# Mutations in a minibinder against a Rhodobacterales Tat pathway signal sequence domain protein

The target was a Tat pathway signal sequence domain protein from Rhodobacterales.

Target sequence: MIRRLVPVFAAALLALPANAQDSAEAGDDPAAAVDDVASGALTLELNNAATLDGGACQLTYVAANTTEEDLAQASYQVAFFDGEGVVRRLLVLEFGALAPGRTRIVLFNLPEQPCEDLSRILINEVAACDLADGGTSDVCLSRLETAARGDIQFGL

Starting binder sequence: MKLSYEEMEELWELLQFYLIKFPLPDDDDDDDDDDEEKKEQRKLYKKVMKIYLKVYKEIPKERRKRAQ

In silico complex, binder last:
């Protein structure tokens, strides 16, 4: 008669070592050293450019406000350069309200303009930089950082 | 009485349509029988662009349109 016993794992040590409770330790390292981004920026990135059916260039911008300024409106006059480096259009790009810490995606369509024929988009001047409390700010230029992905240059 | 805000918005859209639809020409003087037309088109573009920006700044910010 074969009676197999259930093997019992008498692995007597399921120990959580005492350091497994280091969550109770005052691992109270100050968070202040972690989260101080003192200088903030208004960052505008040309994230994508795609030629749509019908020949419009759709430009995707990512606007991020890491400053302390509460912007009710940020907008710029920009110049669009063709593939030969000649200025062809000056238009206002509107990014809208950008509260502190806000990131916003803005699409701009440029009709009758394949993206392949744009070489550069130049920020020519600030059109509006309005605070939520009714004043104006200089951060739209003084703390402006620009970036671009792809072949179209974007910036000052 | 001046233009209403609604009229300013419509004017701004019309000016934007113009600035998009009729880009600046090349400015080359090399000759060509249409050089004077290019110069006049460039002058008009500059005037329209100045009015466009002025009208934009007169519209209250809550009424301004975004680029699409």
């Amino acid at each position: 008669m074969i009676r197999r016993l259930v093997p019992v794992f008498a692995a007597a040590l399921l120990a959580l070592p005492a350091n497994a409770q280091d969550s109770a330790e005052a691992g109270d390292d100050p968070a202040a050293a972690v989260d101080d981004v003192a200088s903030g920026a208004l960052t505008l990135e040309l994230n994508n450019a795609a030629t749509l059916d019908g020949g419009a260039c759709q430009l995707t911008y990512v606007a991020a406000n890491t400053t302390e300024e509460d912007l009710a409106q940020a907008s710029y006059q920009v110049a669009f350069f063709d593939g030969e480096g000649v200025v062809r259009r000056l238009l206002v790009l509107e990014f809208g309200a950008l509260a502190p810490g806000r990131t916003r995606i803005v699409l701009f369509n440029l009709p009758e303009q394949p993206c392949e024929d744009l070489s550069r988009i130049l920020i020519n001047e600030v059109a509006a930089c309005d605070l939520a409390d009714g004043g104006t700010s200089d951060v739209c230029l003084s703390r402006l950082e620009t970036a671009a992905r792809g072949d179209i240059q974007f910036g000052l | 009485m001046k233009l209403s805000y609604e009229e300013m918005e419509e004017l701004w859209e019309l000016l934007q349509f113009y600035l998009i639809k009729f880009p600046l020409p090349d400015d080359d003087d090399d000759d060509d029988d249409d050089d004077e037309e290019k110069k006049e088109q460039r002058k008009l573009y500059k005037k329209v662009m100045k009015i466009y920006l002025k009208v934009y700044k007169e519209i209250p910010k809550e009424r301004r349109k975004r680029a699409q």

All structures and changes in binding described here were computed, and none was measured in the laboratory.

## The binder's helix 2 tyrosines and loop

The first candidate carried Tyr52Phe in helix 2. Tyr52 lay against target Leu91 and Val92 and hydrogen-bonded to the Val92 backbone. With this mutation, predicted affinity fell. Phe52 touched only Val92, suggesting that the hydroxyl had helped seat the ring on the target strand. The starting sequence remained the working design, the basis for each candidate until one improved on it.

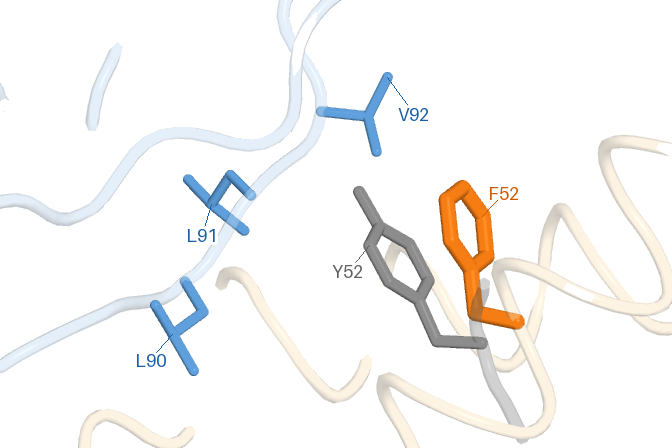
Tyr52Phe is shown with the old side chain in gray, the new one in orange, and target Leu90, Leu91 and Val92 in blue. Each close-up shows one of several predicted models, with close polar atoms joined by dashes; the description keeps to bonds found in a majority of the models.

Leu24Val altered a loop residue that contacted target Val87 and Arg88 and shared a backbone hydrogen bond with Arg88. In modelled binding, it was far inferior to the working design. Val24 kept the Arg88 interactions but missed Val87, probably because its side chain was too short.

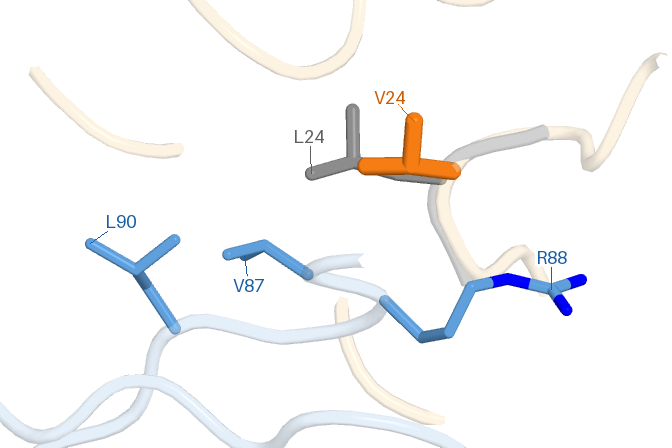
Leu24Val is shown beside target Val87, Arg88 and Leu90.

Tyr56Phe changed a helix 2 residue that hydrogen-bonded to target Gln73, Ser75 and Glu94 and rested against Ser75, Val92 and Ala127. The computed verdict was impaired binding. Phe56 retained the packing and added target Ala128, which apparently did not make up for the lost hydrogen bonds.

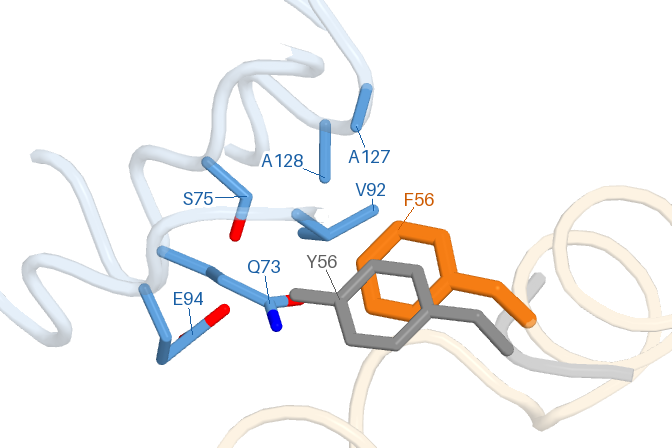
Tyr56Phe is shown among target Gln73, Ser75, Val92, Glu94, Ala127 and Ala128.

Tyr56His replaced the same tyrosine, which linked those polar and nonpolar target residues, with a smaller ring. Predicted affinity held, and the working design kept tyrosine. His56 hydrogen-bonded to target Ser75 and touched Val92, so a ring with a polar group seemed sufficient. Binder Lys61 and Ala67 lost contact with target Ala72 and Phe108, respectively, suggesting that those contacts mattered little.

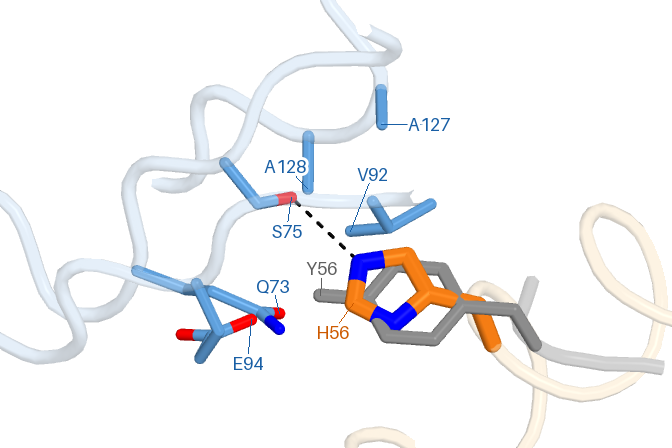
Tyr56His is shown among target Gln73, Ser75, Val92, Glu94, Ala127 and Ala128.

## The helix surfaces facing the target

Leu19Glu introduced a charge in helix 1, where leucine had touched target Leu91. The candidate was predicted to bind far less well than the working design. It could not be placed reliably on the target, plausibly because a carboxylate is costly to bury against a hydrophobic side chain.

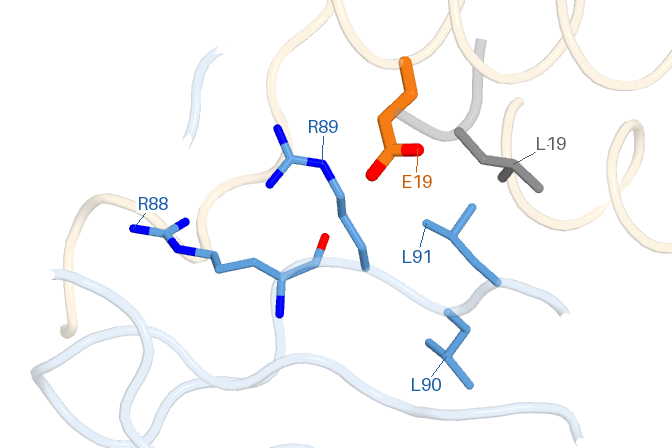
Leu19Glu is overlaid on the earlier design's pose, with target Arg88, Arg89, Leu90 and Leu91.

Tyr45Glu replaced a helix 2 tyrosine that hydrogen-bonded to the backbone of target Leu90. The prediction was a large impairment of binding. Glu45 made no stable contact, the binder shifted, and its Leu24 left target Val87. Glutamate presumably could not reproduce tyrosine's reach and hydrogen bond, and new contacts from binder Trp12 and Leu53 did not compensate.

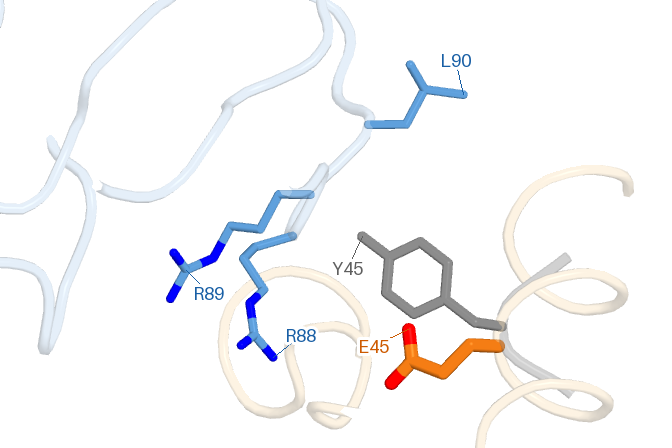
Tyr45Glu is shown near target Arg88, Arg89 and Leu90.

Lys21Arg exchanged basic residues in helix 1, where lysine lay against target Glu112 and formed a salt bridge with it. With arginine in place, predicted affinity dropped. The salt bridge survived, but the close packing went, as did the contact of binder Leu19 with target Leu91. Side-chain shape therefore appeared to matter alongside charge.

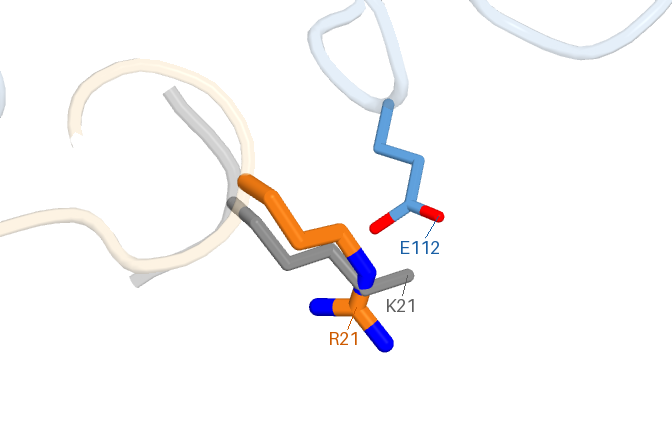
Lys21Arg is shown with target Glu112.

Tyr56Val put a small branched residue in place of the ring that hydrogen-bonded to target Gln73, Ser75 and Glu94. Its modelled binding was far inferior to that of the working design. No dependable arrangement of the complex emerged. Valine lacks both a ring and a polar group, which may explain why it cost more than phenylalanine, while histidine was tolerated.

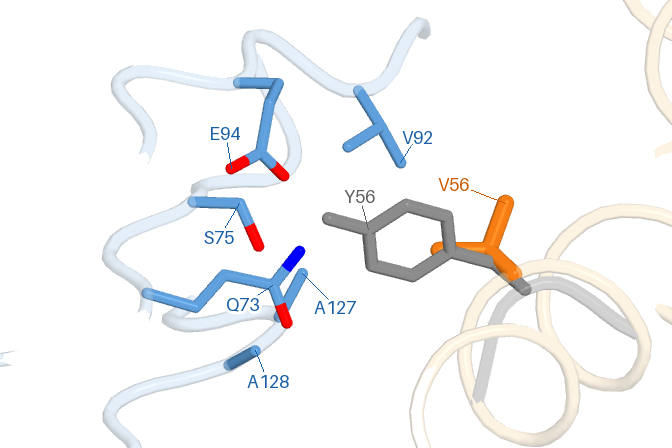
Tyr56Val is overlaid on the earlier design's pose, with target Gln73, Ser75, Val92, Glu94, Ala127 and Ala128.

## The loop and its flanking helices

Leu24Tyr enlarged the loop residue that sat against target Val87 and Arg88. The computed result was severely impaired binding, and the binder's position was uncertain. Taken with the valine result, this suggested a site closely matched to leucine in size and shape.

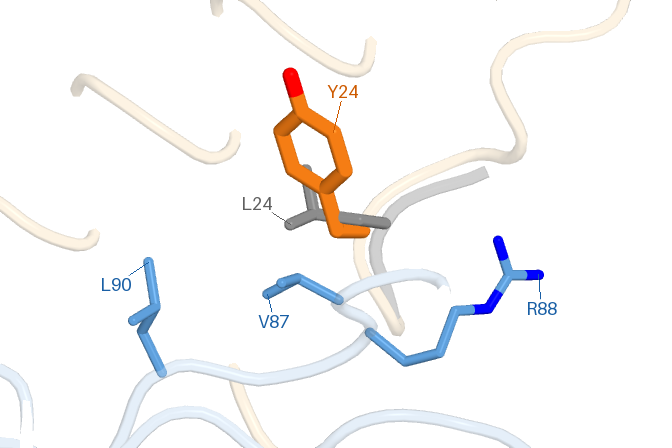
Leu24Tyr is shown beside target Val87, Arg88 and Leu90.

Asp26Trp replaced a loop aspartate that lay near the similarly charged target Asp82 and Glu84. When tryptophan was introduced, predicted affinity fell sharply. Trp26 leaned against Glu84, while binder Tyr56 lost contact with target Ala127. These changes did not readily explain so large a decline, although a bulky aromatic group may have suited the acidic surroundings poorly.

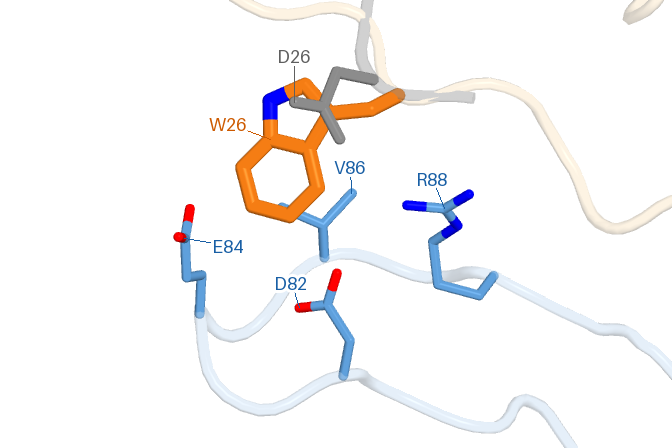
Asp26Trp is shown near target Asp82, Glu84, Val86 and Arg88.

Tyr52Ile removed the ring that covered target Leu91 and Val92, along with the hydroxyl directed at the Val92 backbone. The candidate was predicted to be a much weaker binder than the working design, and its contacts could not be assigned reliably. The milder loss with phenylalanine suggested that both ring and hydroxyl contributed.

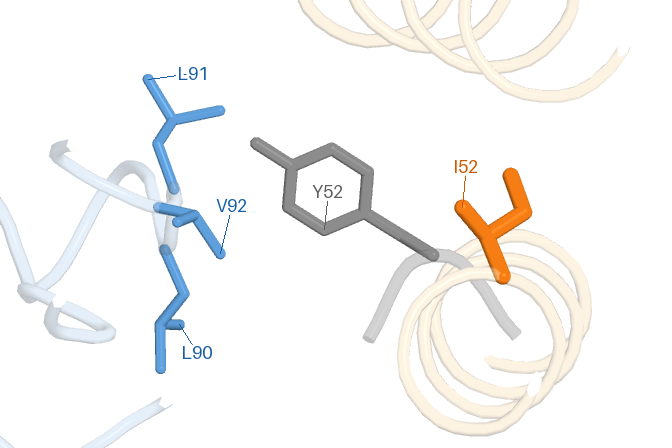
Tyr52Ile is overlaid on the earlier design's pose, with target Leu90, Leu91 and Val92.

Pro23Trp changed the loop proline that nestled against target Arg88 and Arg89. The modelled verdict was a large impairment of binding, with no well-defined complex. Proline may have held the backbone in position for neighboring Leu24 to bond with target Arg88, or tryptophan may simply have been too large.

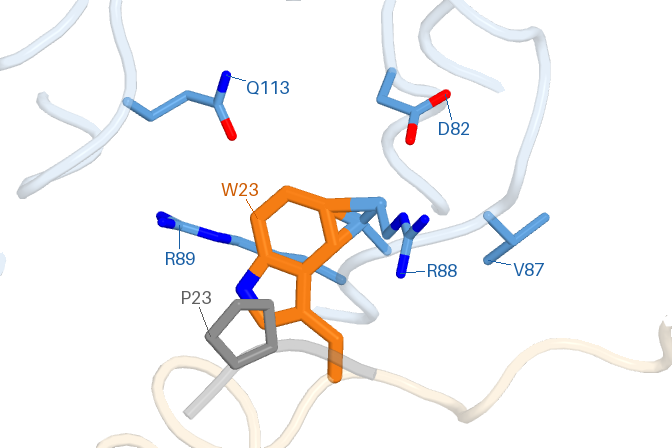
Pro23Trp is shown with target Asp82, Val87, Arg88, Arg89 and Gln113.

Ile20Leu moved a side-chain branch in helix 1. Ile20 touched target Leu91 and Pro111, and its backbone hydrogen-bonded to target Arg89. With leucine there, predicted affinity declined steeply. The binder had no trustworthy placement, leaving no contacts to explain such a large effect from a conservative mutation.

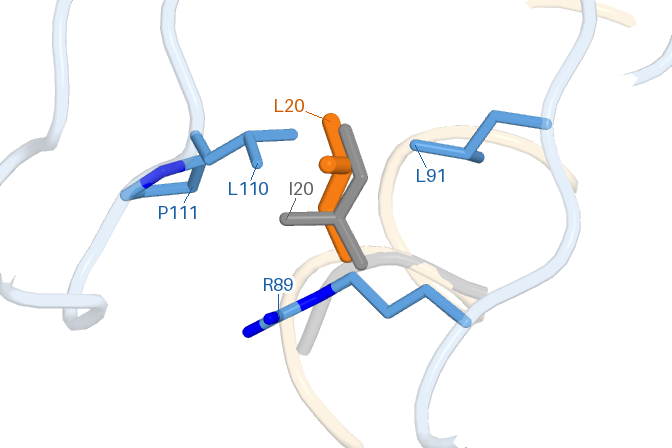
Ile20Leu is shown with target Arg89, Leu91, Leu110 and Pro111.

## The ends and middles of the helices

Pro60Val replaced a helix 2 proline that had no consistent contact with the target. In predicted binding, the candidate was superior to the working design and took its place. Val60 met target Ala128, and the binder shifted. Its Arg63 formed a salt bridge with target Glu94, its Arg64 settled against target Asp130, and its Trp12 reached target Val92. Because proline interrupts helical hydrogen bonding, the gain may have reflected a more regular helix as well as the added nonpolar contact.

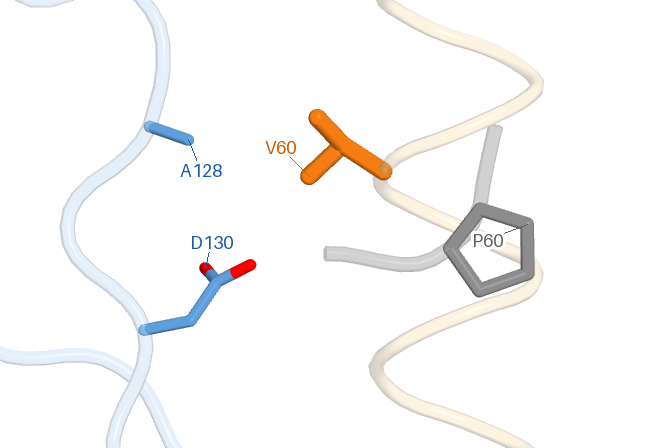
Pro60Val is shown near target Ala128 and Asp130, with the old binder overlaid on the new pose.

Trp12Arg, made in this new working design, changed the helix 1 residue now touching target Val92. The computed verdict was essentially no change in binding, and the mutation was not kept. Arg12 only grazed target Glu94, so the tryptophan contact seemed dispensable.

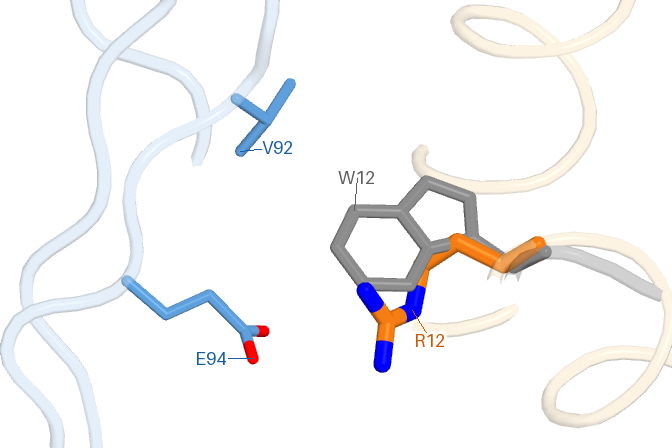
Trp12Arg is shown near target Val92 and Glu94.

Met49Tyr altered a helix 2 residue that rested on target Leu90. When tyrosine was introduced, predicted affinity rose, and this candidate became the working design. Tyr49 kept the Leu90 contact and hydrogen-bonded to target Gln77, while binder Tyr45 gained packing against Leu90. A ring tipped with a hydroxyl probably suited these adjacent nonpolar and polar residues better than methionine did.

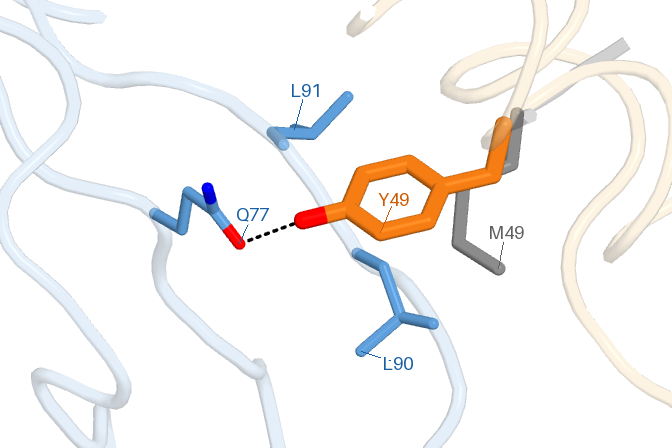
Met49Tyr is shown with target Gln77, Leu90 and Leu91.

Asp34Ser removed a charge early in helix 2, at a position without persistent target contact. Modelled binding was on par with the working design, which was retained. Ser34 likewise stayed clear of the target, probably explaining the neutral result. Binder Asp26 again lay near target Asp82 and Glu84, with no evident penalty.

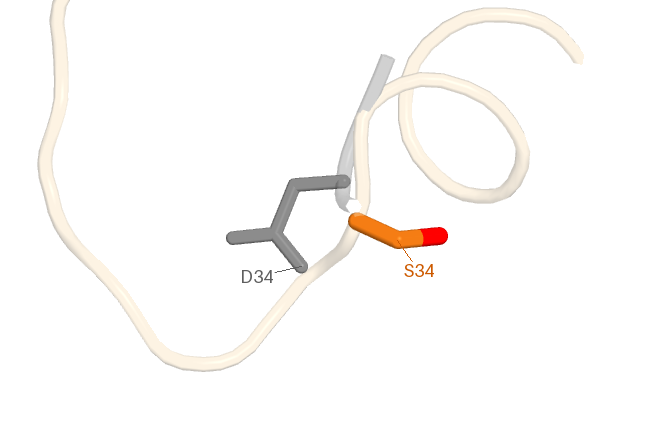
Asp34Ser is shown with no target residue close enough to be drawn.

Ile20Tyr placed an aromatic ring where isoleucine contacted target Leu91 and Pro111. The prediction was about the same binding, and isoleucine was kept. Tyr20 preserved those contacts and the backbone hydrogen bond to target Arg89, and also reached Asn109 and Leu110 without evident benefit. The contacts did not reveal why this position accepted tyrosine but not leucine.

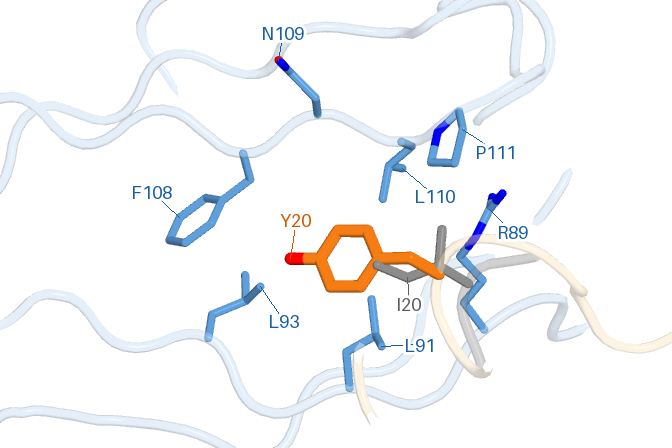
Ile20Tyr is shown with target Arg89, Leu91, Leu93, Phe108, Asn109, Leu110 and Pro111.

## The complete interface

The best design carried Met49Tyr/Pro60Val. It was predicted to bind far better than the starting design, and its interface was modelled with confidence.

Final binder sequence: MKLSYEEMEELWELLQFYLIKFPLPDDDDDDDDDDEEKKEQRKLYKKVYKIYLKVYKEIVKERRKRAQ

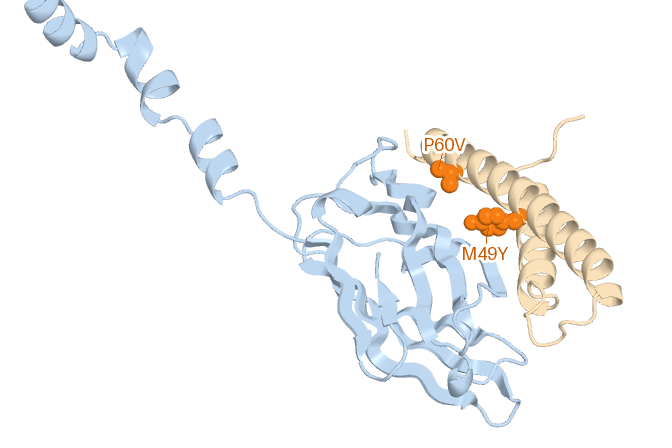
The final complex is shown with the target in pale blue, the binder in pale orange and the Met49Tyr/Pro60Val side chains as orange spheres.

The predictions favored a binder that covered the target strand around Leu90, Leu91 and Val92 while hydrogen-bonding to its backbone and to nearby polar side chains. Tyrosines along binder helix 2 served this role. Tyr45 and Tyr52 bonded to the target backbone, Tyr49 to target Gln77, and Tyr56 to target Ser75 and Glu94. Histidine was an acceptable alternative at position 56. Farther along the helix, valine was preferred to proline at position 60, in an arrangement that paired binder Arg63 and Arg64 with target Glu94 and Asp130.

In the binder loop, the predictions favored Pro23 and Leu24 against the target stretch from Val87 to Arg89. In helix 1, they favored nonpolar leucine at 19, isoleucine or tyrosine at 20, and lysine at 21 opposite target Glu112. Binder positions 12 and 34 tolerated the substitutions tested.

The predictions argued against glutamate at binder positions 19 and 45, purely nonpolar replacements at 52 and 56, and bulky aromatic residues at loop positions 23, 24 and 26. Chemical similarity offered little assurance, since Ile20Leu, Lys21Arg and Leu24Val all lowered predicted affinity.